# Substitutions in a minibinder against MfnH

The target is MfnH, from Actinomycetes: MGRSETIRRYYELVDAADYEAMFRIFCDDLIYERAGTEPIEGIVEFRHFYLADRKIRSGRHSLDVLIENGDWVAARGVFTGQLRTGEAVTTRWADFHQFRGEKIWRRYTYFADQSV

The starting minibinder: MSERARRFLRENPRLQEYFQEARRRLREDPELRENPDLLKLAQMALEAQAQRVAESSDVDPERAFRAFEAGLERVRRAIRRFLRR

A model of the two together, with the target as the first chain:
Amino acid sequence: MGRSETIRRYYELVDAADYEAMFRIFCDDLIYERAGTEPIEGIVEFRHFYLADRKIRSGRHSLDVLIENGDWVAARGVFTGQLRTGEAVTTRWADFHQFRGEKIWRRYTYFADQSV
Amino acid sequence: MSERARRFLRENPRLQEYFQEARRRLREDPELRENPDLLKLAQMALEAQAQRVAESSDVDPERAFRAFEAGLERVRRAIRRFLRR
């Protein structure tokens, strides 16, 4: 599976709440840098974020840019959904993903609107 | 950007000016002109730094400016890593 295809799959799995399949996309020693928290280091913290800490109850990622260069894939789009508080949210985001082999090793998320 | 972030920039002219200059520099970057999709991503990441600073609720203009500068450097670094520069 190609790196760009893996990234599209990541967003599909997240939207479907198939988190166990999604975790298999990432290296065990990943680092995820995002707004709203200190960097998330390692798969254990990453699982905890998605299963317990994440503010999103449900939603959909709509991609409008996906580009690949070497071991990097960058994506941007719009997220529409609902927070666990019941609040509706629409926010633009950008992601930079660095691969090691076929798995994501480093990830960086930027929110241009409300951080989620 | 949120209305709060837009108001924050309006109330901090030095920061607003720096933000607009950073936007212009992205549009004028030759490598980004050759990579219009990457330019779209960079522009969004720049807005994200303004949004993040506004969300911090820091009322000290100098601290806000330094935080924004640091955020812009992280965006520039991400772009360089993507382009392998």

All structures and effects here are computed, not measured: each outcome comes from comparing predicted interfaces.

## Round 1: A48F

With A48F, computed binding goes down sharply. The binder's Ala48, in helix 4, lies against the target's Tyr110 and Phe111, and with phenylalanine there the binder cannot be placed reliably. The likely reason is that a methyl group fits where an aromatic ring has no room.

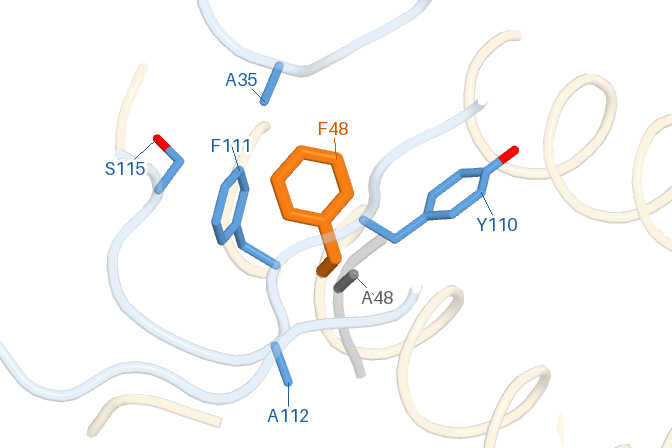
A48F near the target's Tyr110, Phe111 and Ala112, with the old side chain in gray, the new one in orange and target residues in blue. The close-ups each come from a single predicted structure, whose polar contacts are dashed; only those that persist from model to model count as bonds in the text.

## Round 2: A45Y and E47D

Together, A45Y and E47D greatly reduce predicted binding. In the starting helix 4, Ala45 touches the target's Tyr110 and Glu47 forms a salt bridge with its Arg92. The variant's position on the target is uncertain. Tyrosine may crowd Tyr110 and the shorter aspartate may reach Arg92 poorly, but their effects cannot be separated.

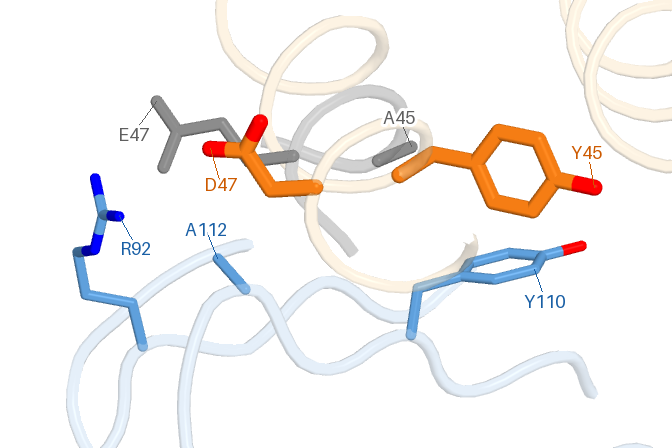
A45Y and E47D with the target's Arg92 and Tyr110.

## Round 3: L41F

The predicted effect of L41F is negative. Leu41, in helix 4, rests on target strands at Val65, Ile67, Ala74, Ala75, Arg76 and Ala94. Phenylalanine reaches Asp95 and Phe96 but gives up Val65 and Ile67, which suggests that a broad, rigid ring suits this patch less well than an aliphatic side chain.

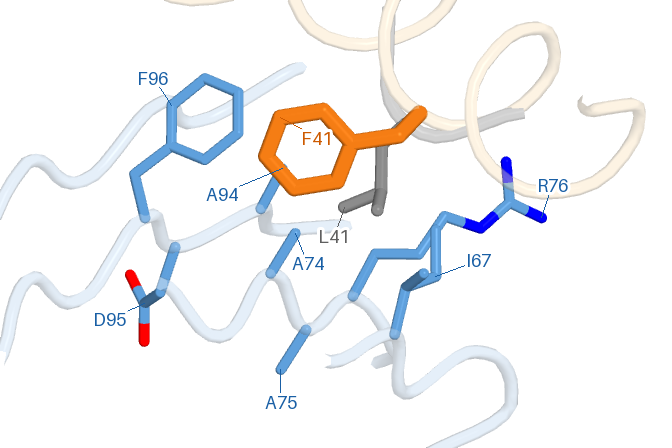
L41F among the target's Ile67, Ala74, Arg76, Ala94 and Phe96.

## Round 4: E47R and R84M

Computed binding goes down with E47R and R84M. Both remove a salt bridge: binder Glu47 pairs with target Arg92, and Arg84, in the binder's tail, with target Asp71. No dependable binding geometry emerges for the variant. An arginine at 47 might repel Arg92, although either substitution could be responsible.

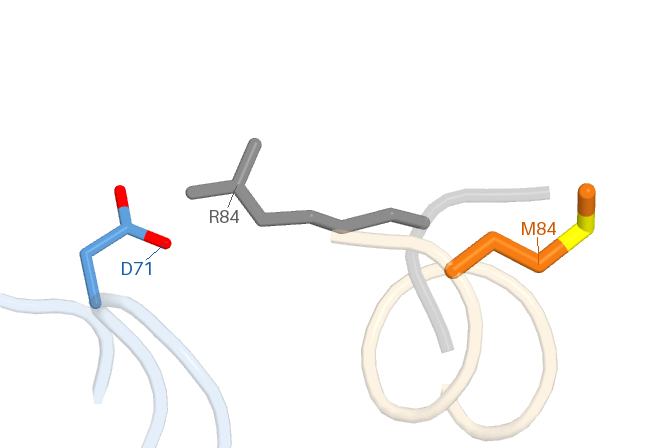
R84M beside the target's Asp71.

## Round 5: A45W and F82N

The pair A45W and F82N has a strongly negative predicted effect. Phe82, in helix 5, covers the target's Ile67, Asn69, Trp72, Ala74 and Phe96, while Ala45 meets Tyr110. The variant's placement is doubtful. Polar asparagine would be a poor cover for this largely hydrophobic patch, and tryptophan may be too large at 45; either or both could explain the loss.

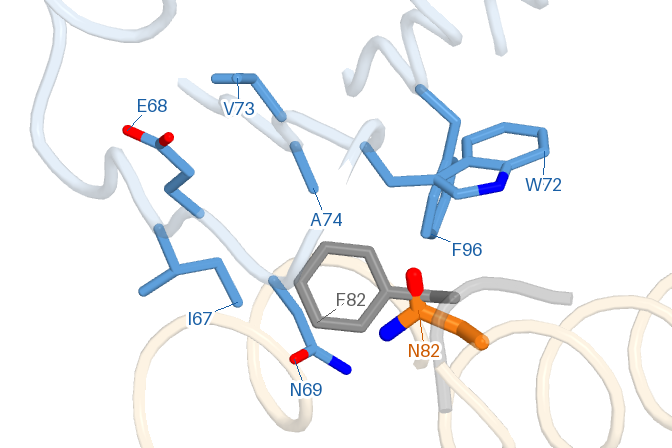
F82N near the target's Ile67, Asn69, Trp72 and Phe96, with the variant laid onto the earlier design's pose.

## Round 6: A78I and R81E

Predicted binding is greatly improved by A78I and R81E, and both are carried forward. In helix 5, Ala78 only grazes the target's Phe96 and Tyr110, whereas isoleucine nestles against Trp72, Phe96, Tyr108 and Tyr110. Glu81 keeps the contact that Arg81 makes with Trp72 but loses its hydrogen bond to Tyr108. The binder's Ile79 also gains contact with Phe96, while helix 4 gives up some interactions.

Filling an aromatic hollow with a branched hydrophobic side chain is a plausible source of the gain, though neither substitution is tested alone.

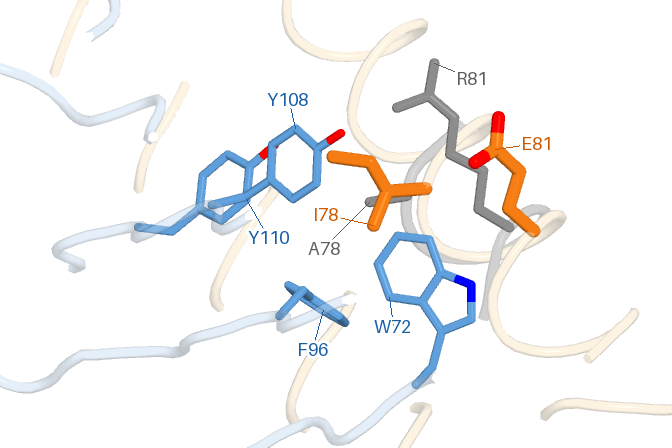
A78I and R81E against the target's Trp72, Phe96, Tyr108 and Tyr110.

## Round 7: R85Q

R85Q leaves predicted binding essentially unchanged from the best design so far, and is not kept. The binder's terminal Arg85 has no lasting contact with the target. Glutamine touches Asn69, Gly70 and Trp72 and hydrogen-bonds to the backbone of Asp71, but contacts made by a presumably mobile chain end may be worth little.

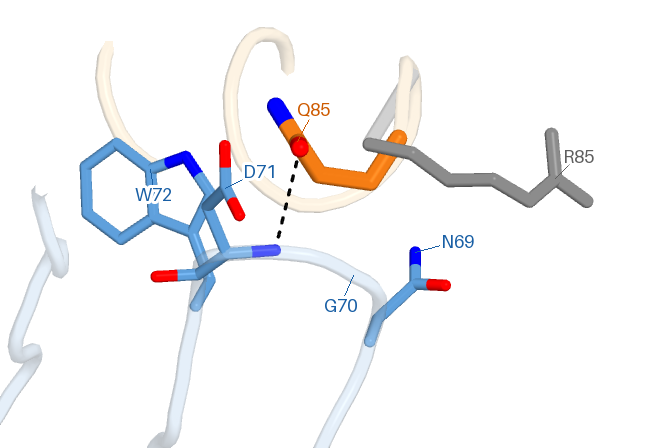
R85Q beside the target's Asn69, Gly70, Asp71 and Trp72.

## Round 8: F82L

Computed binding holds about level with F82L, so Phe82 stays. Leucine preserves the backbone hydrogen bond to the target's Asn69 and the contacts with Trp72 and Ala74, trading Ile67 and Val73 for Phe96. A sizeable hydrophobic side chain seems sufficient here, aromatic or not.

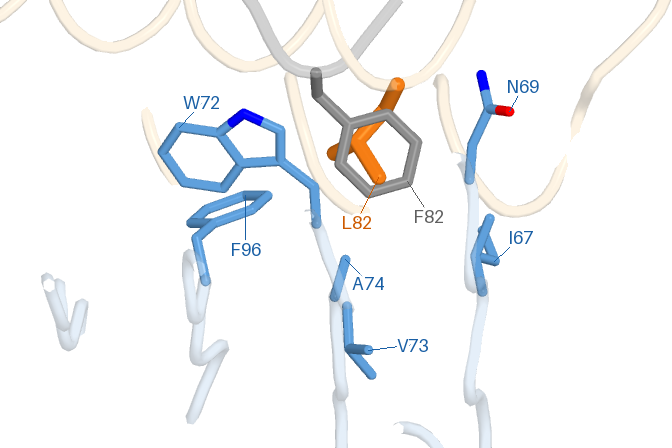
F82L among the target's Ile67, Asn69, Trp72, Ala74 and Phe96.

## Round 9: E47Y

E47Y has a neutral predicted effect and is not adopted. The salt bridge to the target's Arg92 disappears, and tyrosine finds no stable partner. The bridge therefore looks dispensable, and its loss alone is unlikely to explain rounds 2 and 4.

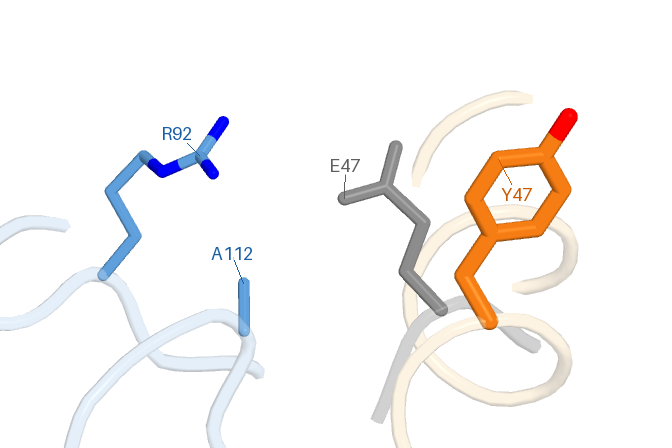
E47Y near the target's Arg92 and Ala112.

## Round 10: Q49I

With Q49I, computed binding goes up, giving a new best design so far. Glutamine and isoleucine at this helix 4 position both just brush the target's Tyr110, so direct contact does not explain the gain. Elsewhere, binder Leu38 regains Ile67, Leu41 regains Val65, and Lys40 recovers a backbone hydrogen bond to Arg76, while Met44 loses Ala112. Isoleucine may help by adjusting how the helix sits.

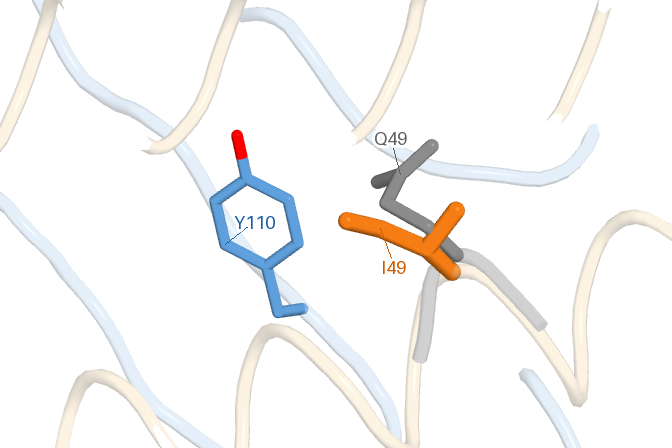
Q49I beside the target's Tyr110.

## Round 11: A5Q and L38F

Predicted binding is reduced by A5Q and L38F. Position 5, in helix 1, stays clear of the target in both designs. In helix 4, Leu38 touches the target's Ile67, and phenylalanine adds Ala74 and Phe96. Binder Arg52 gains hydrogen bonds, but those from Met1 to target Ala112 and Asp113, and from Lys40 to Arg76, are lost. The ring may displace the helix, though a contribution from A5Q cannot be excluded.

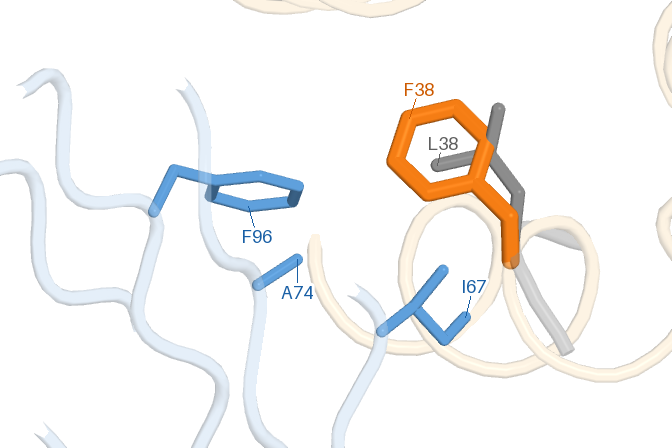
L38F with the target's Ile67, Ala74 and Phe96.

## Round 12: V75L

V75L makes no real difference to predicted binding and is set aside. Val75, in helix 5, touches the target's Tyr110, and leucine reaches Phe96 as well. The binder's Leu41 and Ile79 lose Phe96 in turn, so the larger side chain seems to redistribute the packing more than add to it.

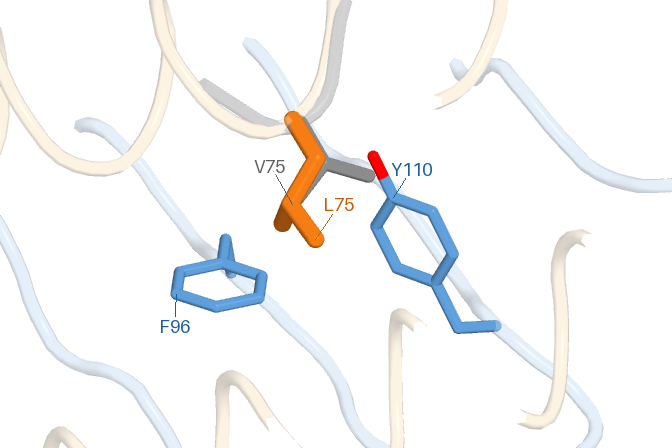
V75L against the target's Phe96 and Tyr110.

## Round 13: L41V

Predicted binding is about the same with L41V, which is not retained. Valine keeps the target's Val65, Ala74, Ala75 and Phe96 but lets go of Ile67, Arg76 and Ala94. Further along the helix, binder Met44 and Ala48 gain contact with Ala112, perhaps compensating for the smaller side chain.

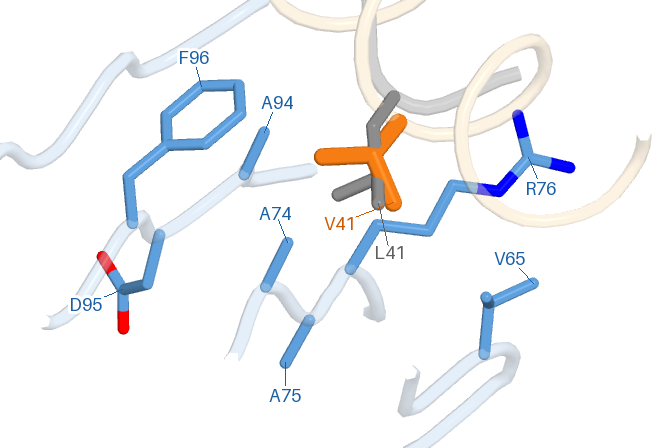
L41V over the target's Val65, Ala74, Ala75 and Phe96.

## Round 14: L41I

The predicted effect of L41I is neutral, and leucine remains. Isoleucine reproduces leucine's contacts with the target except for Ala94. Taken with rounds 3 and 13, this suggests that the site accepts several aliphatic shapes more readily than a phenyl ring.

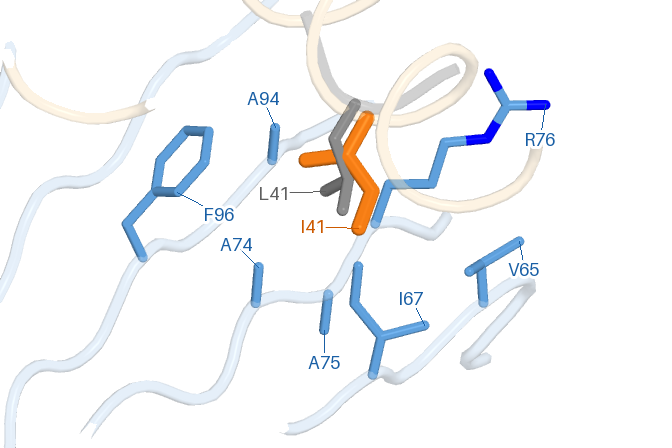
L41I among the target's Val65, Ile67, Ala74, Arg76 and Phe96.

## Round 15: L83Y

Computed binding drops steeply with L83Y. At the end of helix 5, both leucine and tyrosine make only glancing contact with the target's Asn69, which cannot account for the result. Hydrogen bonds from binder Met1 and Lys40 to the target vanish, so tyrosine may disturb the binder's own packing and shift the interface indirectly.

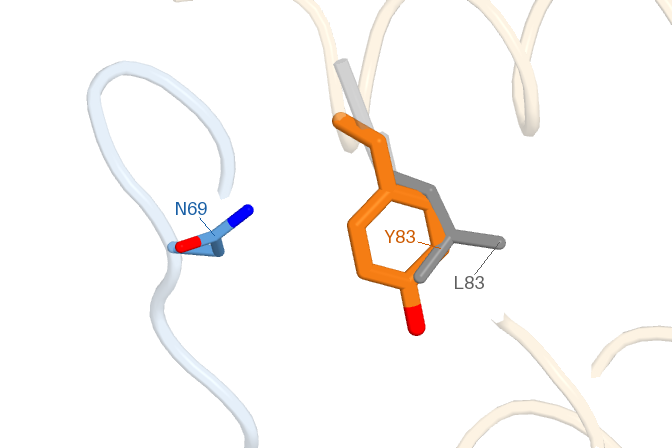
L83Y near the target's Asn69.

## Round 16: K40E and L41V

K40E with L41V leaves computed binding roughly where it is, and neither is kept. Glu40, in helix 4, retains lysine's contact and backbone hydrogen bond with the target's Arg76 and adds Val65, while Val41 loses Ile67 and Ala94. A negative charge beside arginine might seem attractive, but no salt bridge appears, and the outcome resembles L41V alone.

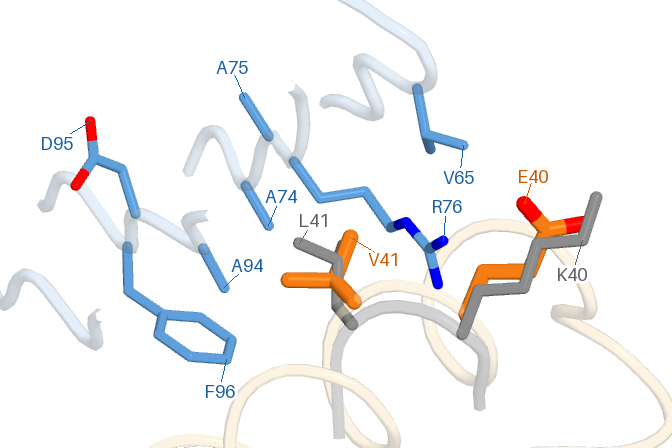
K40E and L41V with the target's Val65, Ala74, Arg76 and Phe96.

## Round 17: E28R

Predicted binding is unchanged by E28R, which is left out. Neither side chain at this helix 2 position engages the target, which probably explains why reversing the charge matters so little.

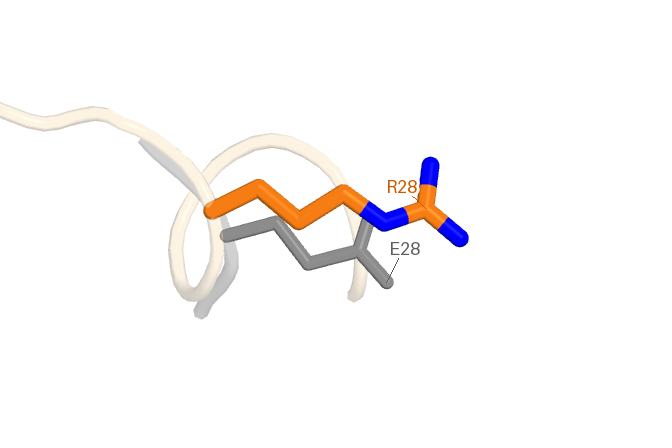
E28R, with no target residue close enough to be drawn.

## Round 18: D37A

D37A has little predicted effect and is not carried forward. Asp37, in helix 4, lies against the target's Val65 and Ile67, and alanine keeps only Ile67. These hydrophobic neighbors offer a carboxylate no polar partner, so removing it plausibly costs little.

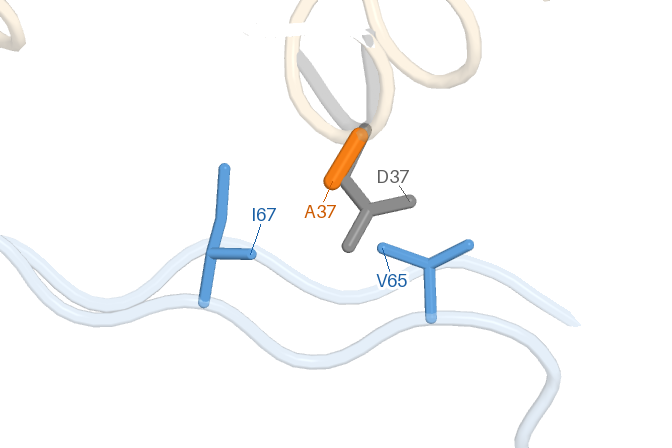
D37A beside the target's Val65 and Ile67.

## Round 19: A50L

With A50L, computed binding stays much the same, and alanine is retained. Although position 50 is in helix 4, neither residue makes steady contact with the target. Binder Met1 loses its hydrogen bonds to Ala112 and Asp113, so their loss alone probably does not explain rounds 11 and 15.

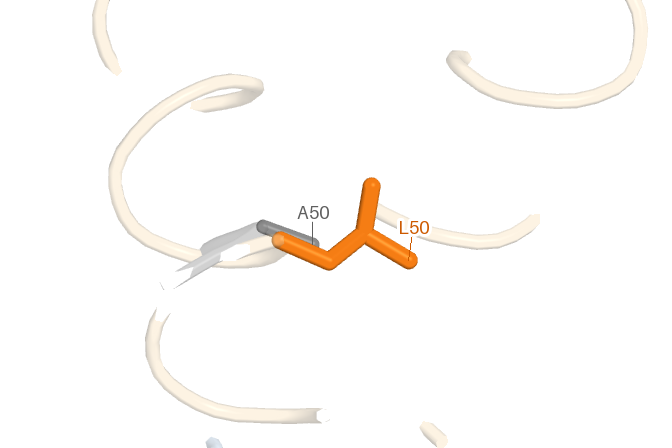
A50L, with no target residue near enough to be shown.

## The overall best design

The best design comes from round 10 and carries Q49I, A78I and R81E. Its interface is confidently modelled, and its predicted binding is greatly improved over the start.

Its sequence: MSERARRFLRENPRLQEYFQEARRRLREDPELRENPDLLKLAQMALEAIAQRVAESSDVDPERAFRAFEAGLERVRRIIREFLRR

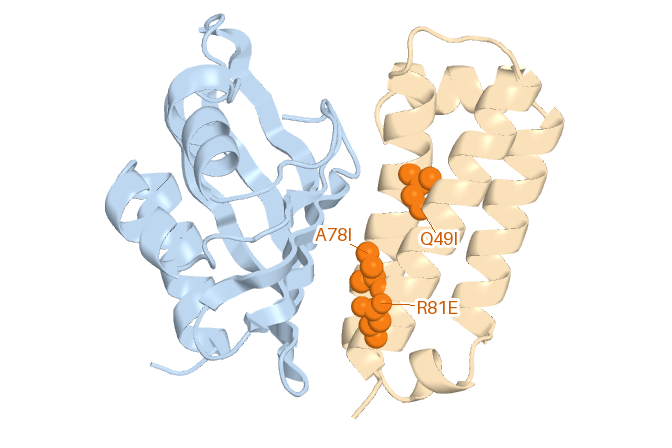
The whole final complex, with the target in pale blue, the binder in pale orange and the side chains that differ from the start as orange spheres.

## What MfnH wants from a binder

The predictions favor hydrophobic side chains of well-matched size, presented by helices 4 and 5 to the target's strands. Binder position 41 suits leucine, isoleucine or valine over the patch around the target's Val65 and Ala74, flanked by Leu38 and Met44. Position 82 accepts phenylalanine or leucine beside the target's Trp72, and position 75 valine or leucine against Tyr110. The largest predicted gain pairs Ile78, set among the target's Trp72, Phe96, Tyr108 and Tyr110, with Glu81. Isoleucine is also favored at 49, apparently for indirect reasons.

The predictions argue for keeping Ala48 small and against phenylalanine at 41 or tyrosine at 83. Large aromatics at 38 and 45, asparagine at 82, aspartate or arginine at 47 and methionine at 84 are also suspect, though each appears only alongside another substitution. Polar contacts at the rim, such as the salt bridge from binder Glu47 or a hydrogen bond from Gln85, seem to count for less than a close hydrophobic fit.